Substitutions in a minibinder against a large polyvalent protein-associated domain

The target was a large polyvalent protein-associated domain-containing protein from Spirochaetales, possibly just one domain of it: MTEDELHQLKRELYKWAKQNLRGQKVTNVDSGNIIEISAQGIGEWYSKSKSEEQIKSITLLTEILQSARLTHTSKNTHSERKNAPTFEYYECPIEIDEKGFNAVTSIKVVIENVGDRRIYYHHYLGDLKNQTALNSSAPTN

The starting design was a 69-residue minibinder: MSESEKLIELLKEALKKGDAKLIRELISKGIEVNRRIRLSKRNGKYQLRFDIKYKGKKYYFRIPYKKFQ

Modelled complex:
Amino acid sequence: MTEDELHQLKRELYKWAKQNLRGQKVTNVDSGNIIEISAQGIGEWYSKSKSEEQIKSITLLTEILQSARLTHTSKNTHSERKNAPTFEYYECPIEIDEKGFNAVTSIKVVIENVGDRRIYYHHYLGDLKNQTALNSSAPTN
Amino acid sequence: MSESEKLIELLKEALKKGDAKLIRELISKGIEVNRRIRLSKRNGKYQLRFDIKYKGKKYYFRIPYKKFQ
């Protein structure tokens, strides 16, 4: 798929997501938590998704949120900002299969805790083992 | 059909419908469910795959994804 075709697909899926996903509440089977899909989360996906796989994954968002496994939560053990958001992190395994070839990674999902609400913040594909994920020497600022 | 097989069929229907309450109830009875997504990069198709284990037996179940073929 060409770069132009991906941009067009992404724009079409963004419109679809705003009309069909925004405001939905999804119960995560693993945690029992109810997760709300927000316009902000859809905007983050739109802003940050670049690969065909990342872009197309929005069509599975409700299935991802239902099926993902809760891996950890952020701890607010010594935050001066008692109202600062905390986060829950989920993973949903994904196999990328081309005939006779199989690669494994996960869809990573970030959920923002705002009071009692759990709000979809964004999701992305994990690195394919992800040699890029091991590059810890990348500049931070 | 055995009682175990009846529970697995009920789980398959709950997975198809996305009935999270029923899925959690069945998991509480000792059914292990591992979920993964499979993407065929060549044709861009997605499917949900479930690896189910109950009482030492394994079951494989998939839901073909029809959106945006």
């Amino acid at each position: 798929m060409t770069e132009d075709e991906l941009h067009q697909l992404k724009r079409e899926l963004y419109k679809w997501a705003k009309q069909n996903l925004r405001g939905q509440k999804v119960t995560n089977v693993d945690s029992g938590n109810i997760i709300e899909i927000s316009a902000q989360g859809i905007g983050e996906w739109y802003s940050k998704s670049k690969s065909e796989e990342q872009i197309k994954s929005i069509t599975l968002l409700t299935e991802i949120l239902q099926s993902a496994r809760l891996t950890h939560t952020s701890k607010n053990t010594h935050s001066e900002r008692k109202n600062a958001p905390t986060f829950e992190y989920y993973e949903c395994p994904i196999e990328i299969d081309e005939k006779g070839f199989n690669a494994v990674t996960s869809i990573k999902v970030v959920i923002e805790n705002v009071g009692d609400r759990r709000i979809y913040y964004h999701h992305y594909l994990g690195d394919l083992k992800n040699q890029t994920a091991l590059n810890s020497s990348a500049p931070t600022n | 059909m055995s009682e175990s097989e009846k529970l697995i069929e009920l789980l398959k229907e709950a997975l198809k419908k996305g009935d999270a309450k029923l899925i959690r109830e069945l998991i509480s009875k000792g059914i292990e469910v591992n979920r993964r997504i499979r993407l065929s990069k060549r044709n861009g198709k997605y499917q949900l795959r479930f690896d189910i284990k109950y009482k030492g037996k394994k079951y494989y179940f998939r839901i073909p994804y029809k959106k945006f073929q």

The site combined a target strand around E95 with a helical surface running from E52 to S67. The binder's first strand paired with that strand, while its second lay against the helical surface. On the flanks, its second helix met the target's T27 and V29, and its tail reached the target's L13 and W16. Nothing was measured in a lab; every structure and effect came from computational prediction.

The first mutant carried R24S, in the second helix, and computed binding went down. Arginine had hydrogen-bonded to the target's backbone at V29 and D30. Serine was probably too short to do so, although the mutant could not be placed reliably. The starting design stayed.

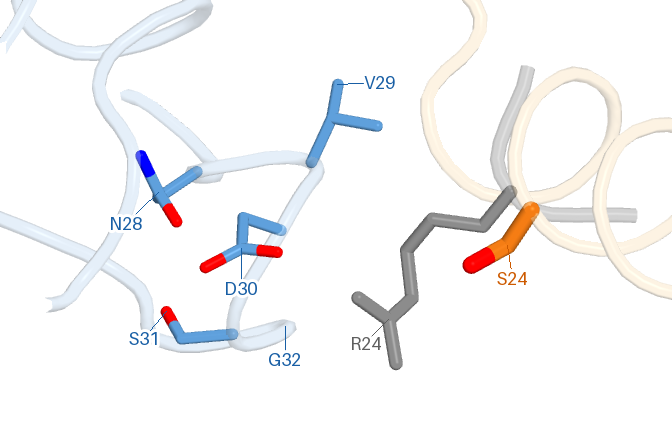
R24S beside target residues N28 to G32, with the old side chain gray, the new one orange and the target's residues blue. In every panel, a dashed line is a polar contact in that particular model; the description keeps to bonds found in a majority of the models.

With R35L, in the first strand, predicted affinity was far higher. Arginine had rested against the target's V29 and S67, whereas leucine met S67 and C92. A compact nonpolar side chain plausibly suited this uncharged patch better. This became the best design so far.

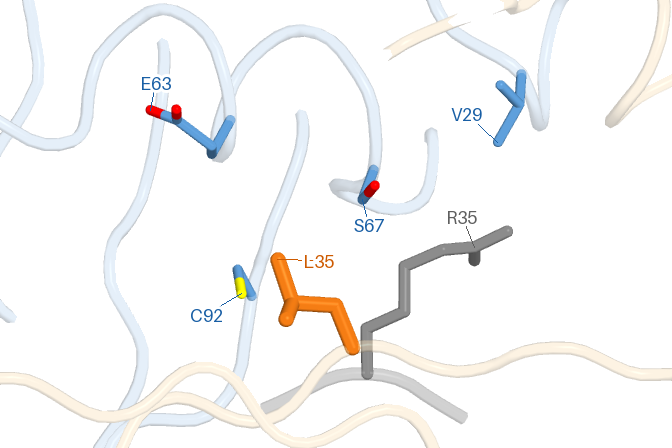
R35L among the target's V29, E63, S67 and C92.

Combining A20S, L35I, L39K and K58P sent computed binding sharply down. No dependable complex emerged, so the cause was unclear. Lysine replaced a binder leucine that had touched the target's E53, and proline might have disrupted the binder's third strand. The set was discarded.

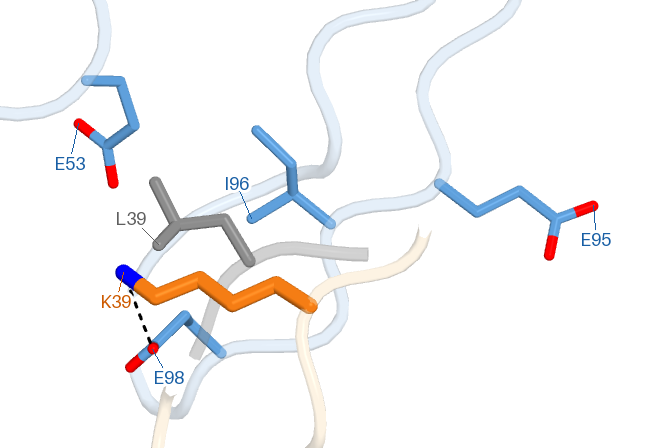
L39K near the target's E53, E95, I96 and E98.

A mutant with A20S, L39F and L48A was predicted to bind better. Serine added a hydrogen bond to the target's T27 backbone. In the first strand, phenylalanine covered the target's E52 and I96 as well as E53, while alanine in the second kept its contact with L60 but lost E63. Any of these could have contributed, and all three were carried forward.

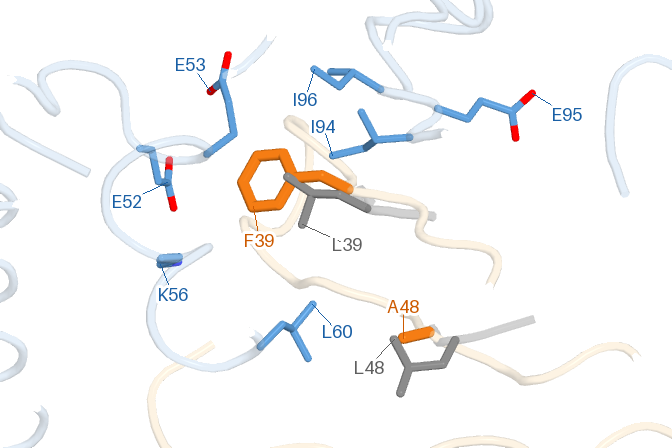
L39F and L48A with the target's E52, E53, L60 and I96.

Next came Y46M, in the second strand, and predicted affinity increased greatly. Methionine lay against the target's E53, K56, S57 and L60, as tyrosine had, but gave up a hydrogen bond to the E53 backbone. The contacts alone did not explain the gain; perhaps a flexible chain fitted more comfortably than a ring. The substitution was kept.

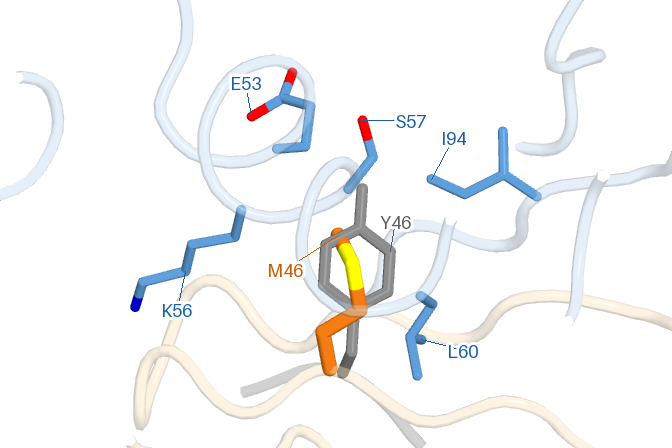
Y46M against the target's E53, K56, S57 and L60.

Together, I27M, F50Y, Y65E and F68Y outperformed that design in silico. The binder's Y50 hydrogen-bonded to the target's Q66, and Y68 in the tail traded the target's E12 for L9 and T59, retaining L13 and W16. Binder position 65 lost contact with the target's T59, and position 27 still only grazed V29. Credit could not be divided, and all four entered the best design so far.

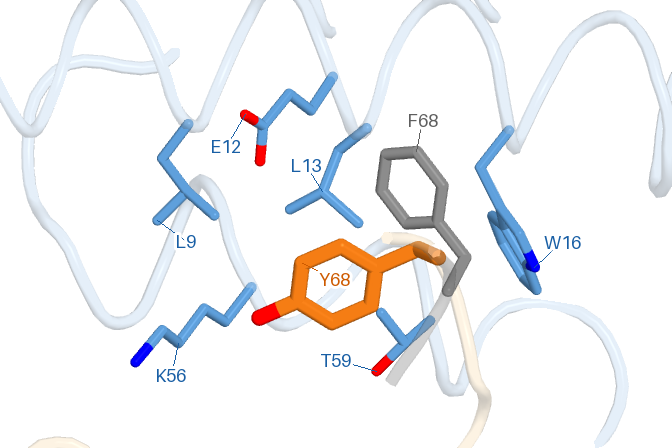
F68Y with the target's L9, E12, L13, W16 and T59.

I23V, in the second helix, left predicted affinity essentially unchanged. Valine touched the target's V29 just as isoleucine had, suggesting that the extra carbon mattered little. Isoleucine was retained.

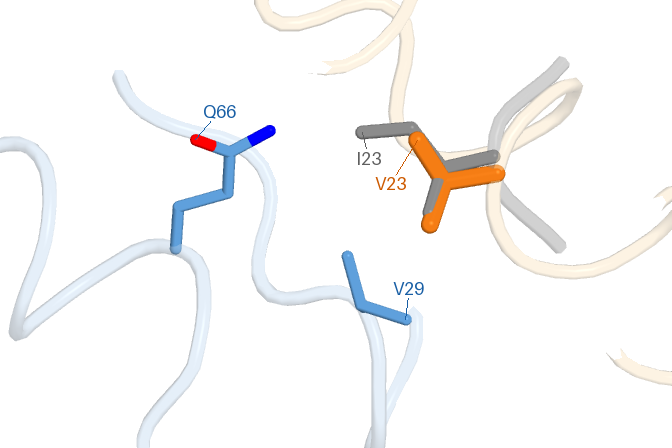
I23V near the target's V29 and Q66.

Predicted affinity was lower with R36K, Y50K and Y68I, which were dropped. Lysine at binder position 36 lost arginine's salt bridge to the target's E95 despite having the same charge. Isoleucine in the tail no longer reached the target's L9 or T59. Either loss might have outweighed the hydrogen bonds from the binder's K50 to the target's Q66 and S67.

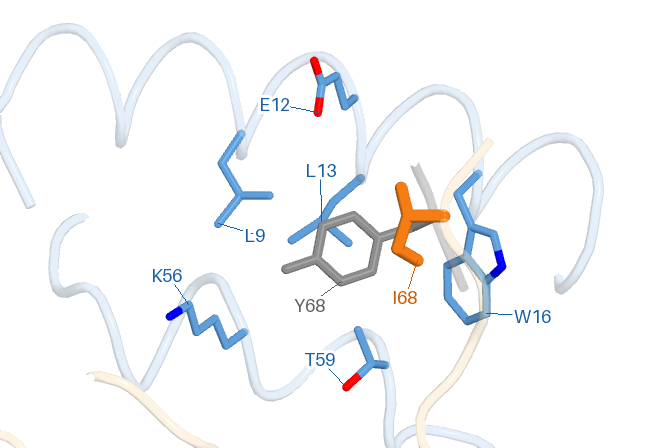
Y68I beside the target's L9, L13, W16 and T59.

The mutant bearing M27S, Y50L and I63N was predicted to bind far worse and was set aside. Serine touched the target's V29, but leucine could not hydrogen-bond to Q66, and asparagine lost the loop isoleucine's contact with the target's E63. The salt bridge to the target's E95 also vanished, leaving several possible causes.

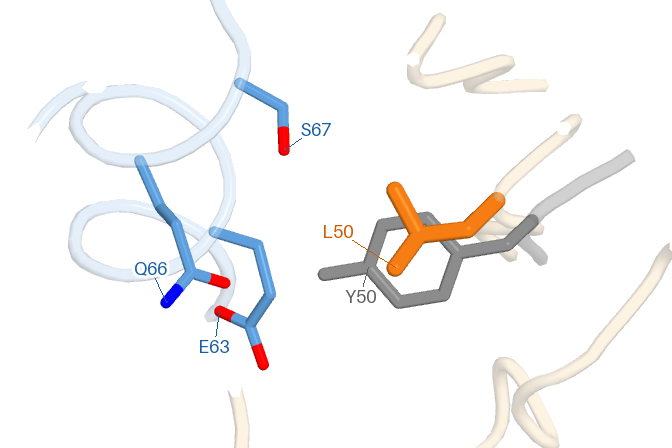
Y50L near the target's E63, Q66 and S67.

Computed binding held about level with R38L, in the first strand. Both side chains leaned on the target's E95, so the positive charge seemed dispensable here. The best design so far stood.

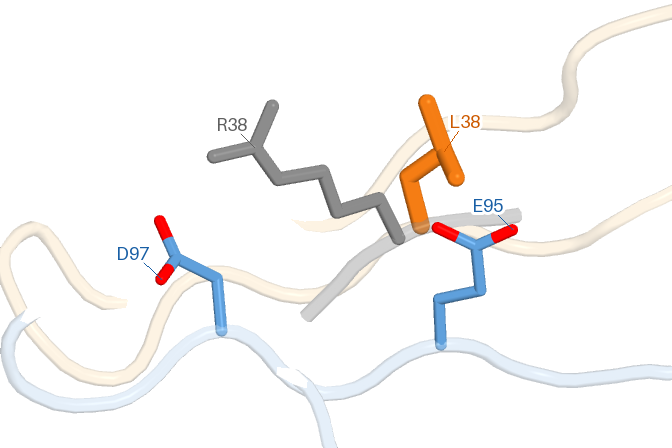
R38L beside the target's E95 and D97.

Y50L on its own made little difference to predicted affinity and was not adopted. Leucine lost the hydrogen bond to the target's Q66 and only brushed S67. That bond apparently counted for little, which pointed to M27S, I63N or their combination with Y50L as the source of the earlier drop.

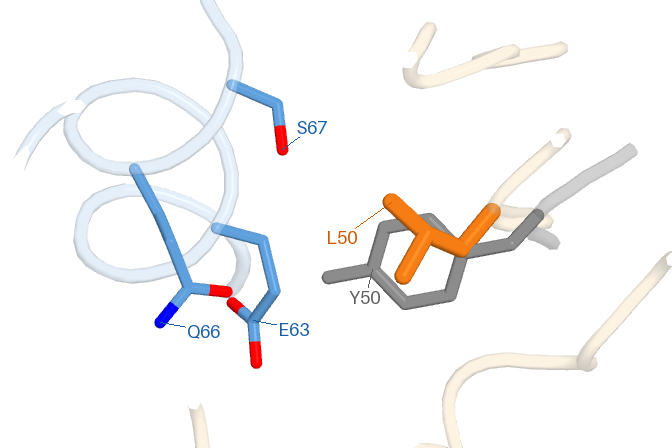
Y50L with target residues E63, Q66 and S67.

With I37L, M46A and K67L, predicted affinity decreased, and none was kept. Alanine only skimmed the target's K56 and L60, where methionine had covered a broad patch. Leucine at binder position 37 exchanged the target's L60 for C92, while position 67 kept its backbone bond to W16. Poorer packing around the target's L60 was a plausible cause.

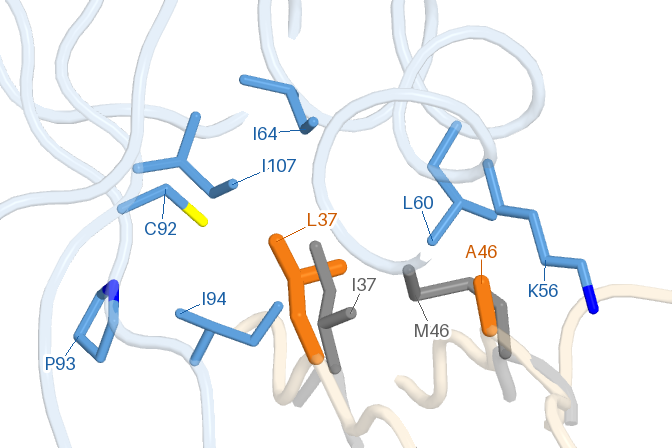
I37L and M46A among the target's K56, L60, I64, C92 and I94.

M27L, in the second helix, was predicted to bind about equally well. Neither side chain did more than graze the target's V29, consistent with a peripheral position. Methionine stayed.

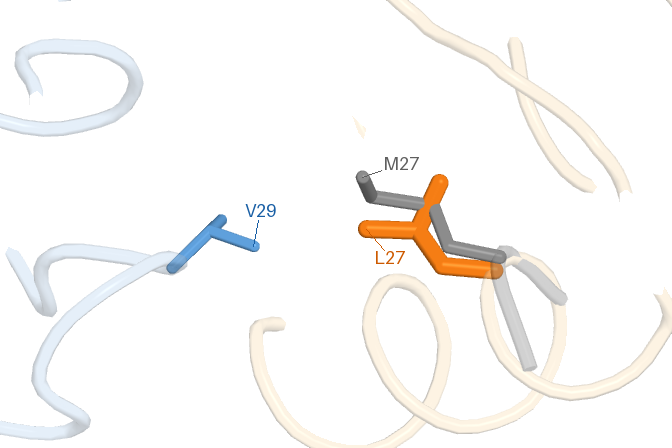
M27L next to the target's V29.

Three first-strand substitutions, R36Q, I37R and K41R, underperformed badly in silico and were rejected. Glutamine lost the salt bridge to the target's E95, although the binder's R41, just past the strand, formed new ones with E53 and E98. Arginine at position 37 hydrogen-bonded to the target's S67 but left L60 and I64. Bringing a charge into that nonpolar patch may have been costly.

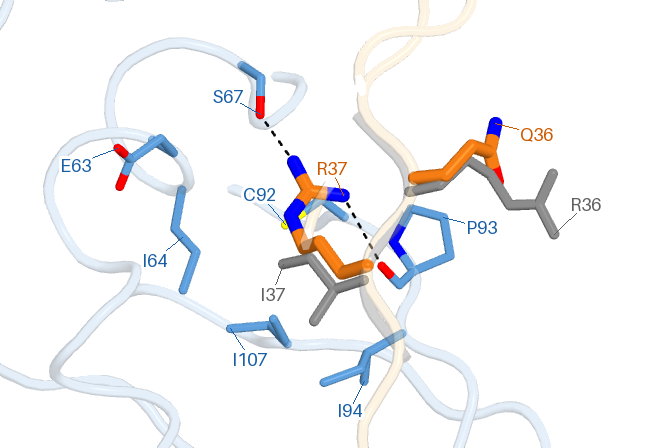
I37R and R36Q near the target's I64, S67, C92 and I94.

For I37R, F39K, A48I and Y68K, computed binding went steeply down, and the best design so far remained. The mutant's placement was too uncertain to read contacts from. It put charges at three binder positions that had covered nonpolar target residues, including L60, I96 and W16, which probably weakened several anchors at once.

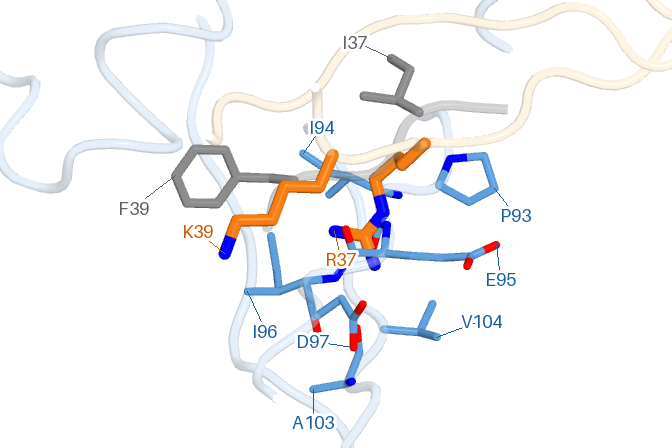
I37R and F39K, laid onto the earlier design's pose, near target residues P93 to D97.

A mutant with L11V, I37P, F39L and Y50F roughly matched the best design so far in silico, without replacing it. Proline still met the target's L60 and I94 and kept a backbone bond to E95, presumably through its carbonyl. Leucine retained the target's E52 and E53, phenylalanine lost the bond to Q66, and valine made no lasting contact. The strand seemed to tolerate these nonpolar replacements.

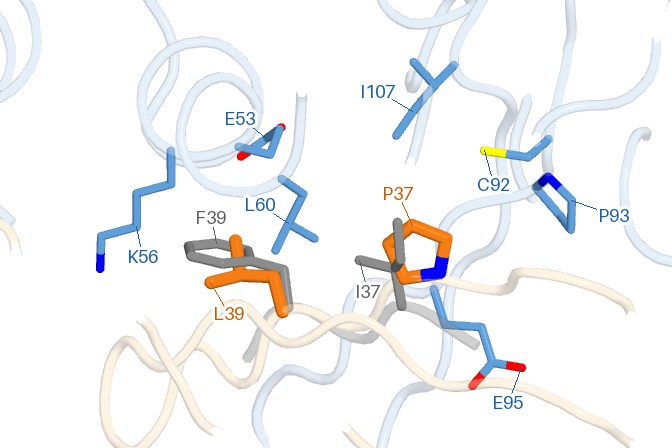
I37P and F39L among the target's E53, L60, C92, E95 and I107.

With I23Y, predicted affinity was lower, so isoleucine stayed. Tyrosine kept the contact with the target's V29 and added Q66, which did not explain the loss. Since valine had been tolerated, the ring may have been too bulky.

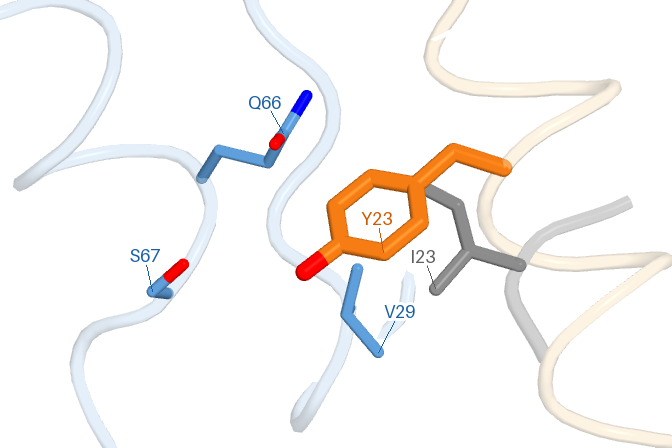
I23Y beside the target's V29, Q66 and S67.

The combination of L15F, F39Y and Q69S was predicted to bind worse and was not kept. Tyrosine gained a hydrogen bond to the target's E52 but lost contact with I96. In the first helix, phenylalanine rested on the target's Q66 in place of a backbone hydrogen bond, while the binder's last residue still hardly reached E12. Either of the first two trades might have been responsible.

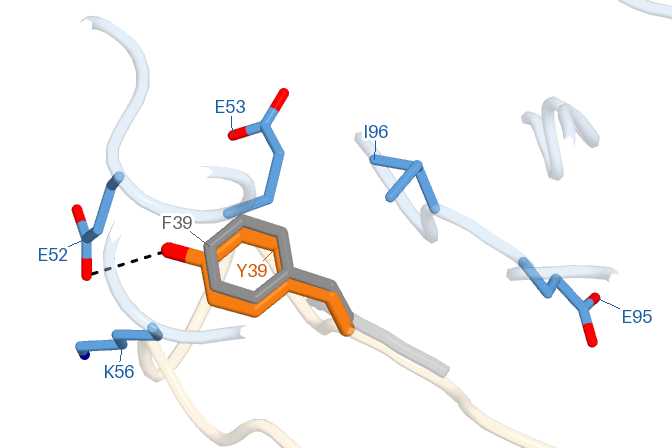
F39Y with the target's E52, E53 and I96.

The best design overall carried A20S, I27M, R35L, L39F, Y46M, L48A, F50Y, Y65E and F68Y, and was predicted to bind far better than the start, with a confidently modelled interface: MSESEKLIELLKEALKKGDSKLIRELMSKGIEVNLRIRFSKRNGKMQARYDIKYKGKKYYFRIPEKKYQ

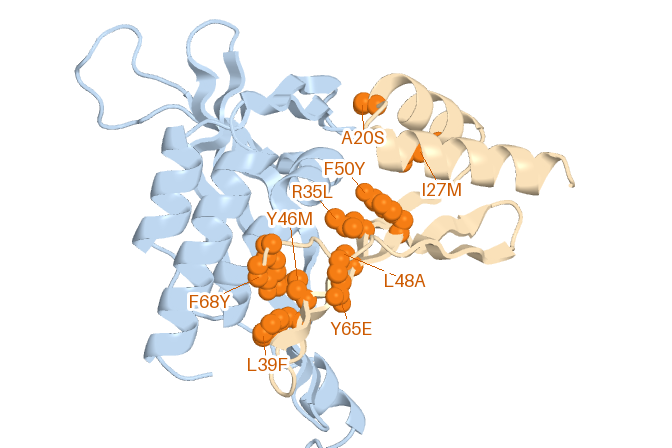
The final complex, with the target pale blue, the binder pale orange and side chains that differ from the start as orange spheres.

The predictions favored a binder strand paired with the target's backbone at E95 and D97 and supported by nonpolar side chains. The clearest evidence was for leucine at binder position 35 and methionine at 46, each a large computed gain alone. Combined substitutions suggested nonpolar residues at 37 and 39, arginine at 36 facing the target's E95, and an aromatic ring at 68 against its L13 and W16. Beside the target's V29, the predictions preferred arginine at binder position 24 and a modest aliphatic side chain at 23, while positions 27, 38 and 50 tolerated leucine. They argued against shortening 24 or enlarging 23 and, less directly, against trimming 46 or putting charges at 37 and 39.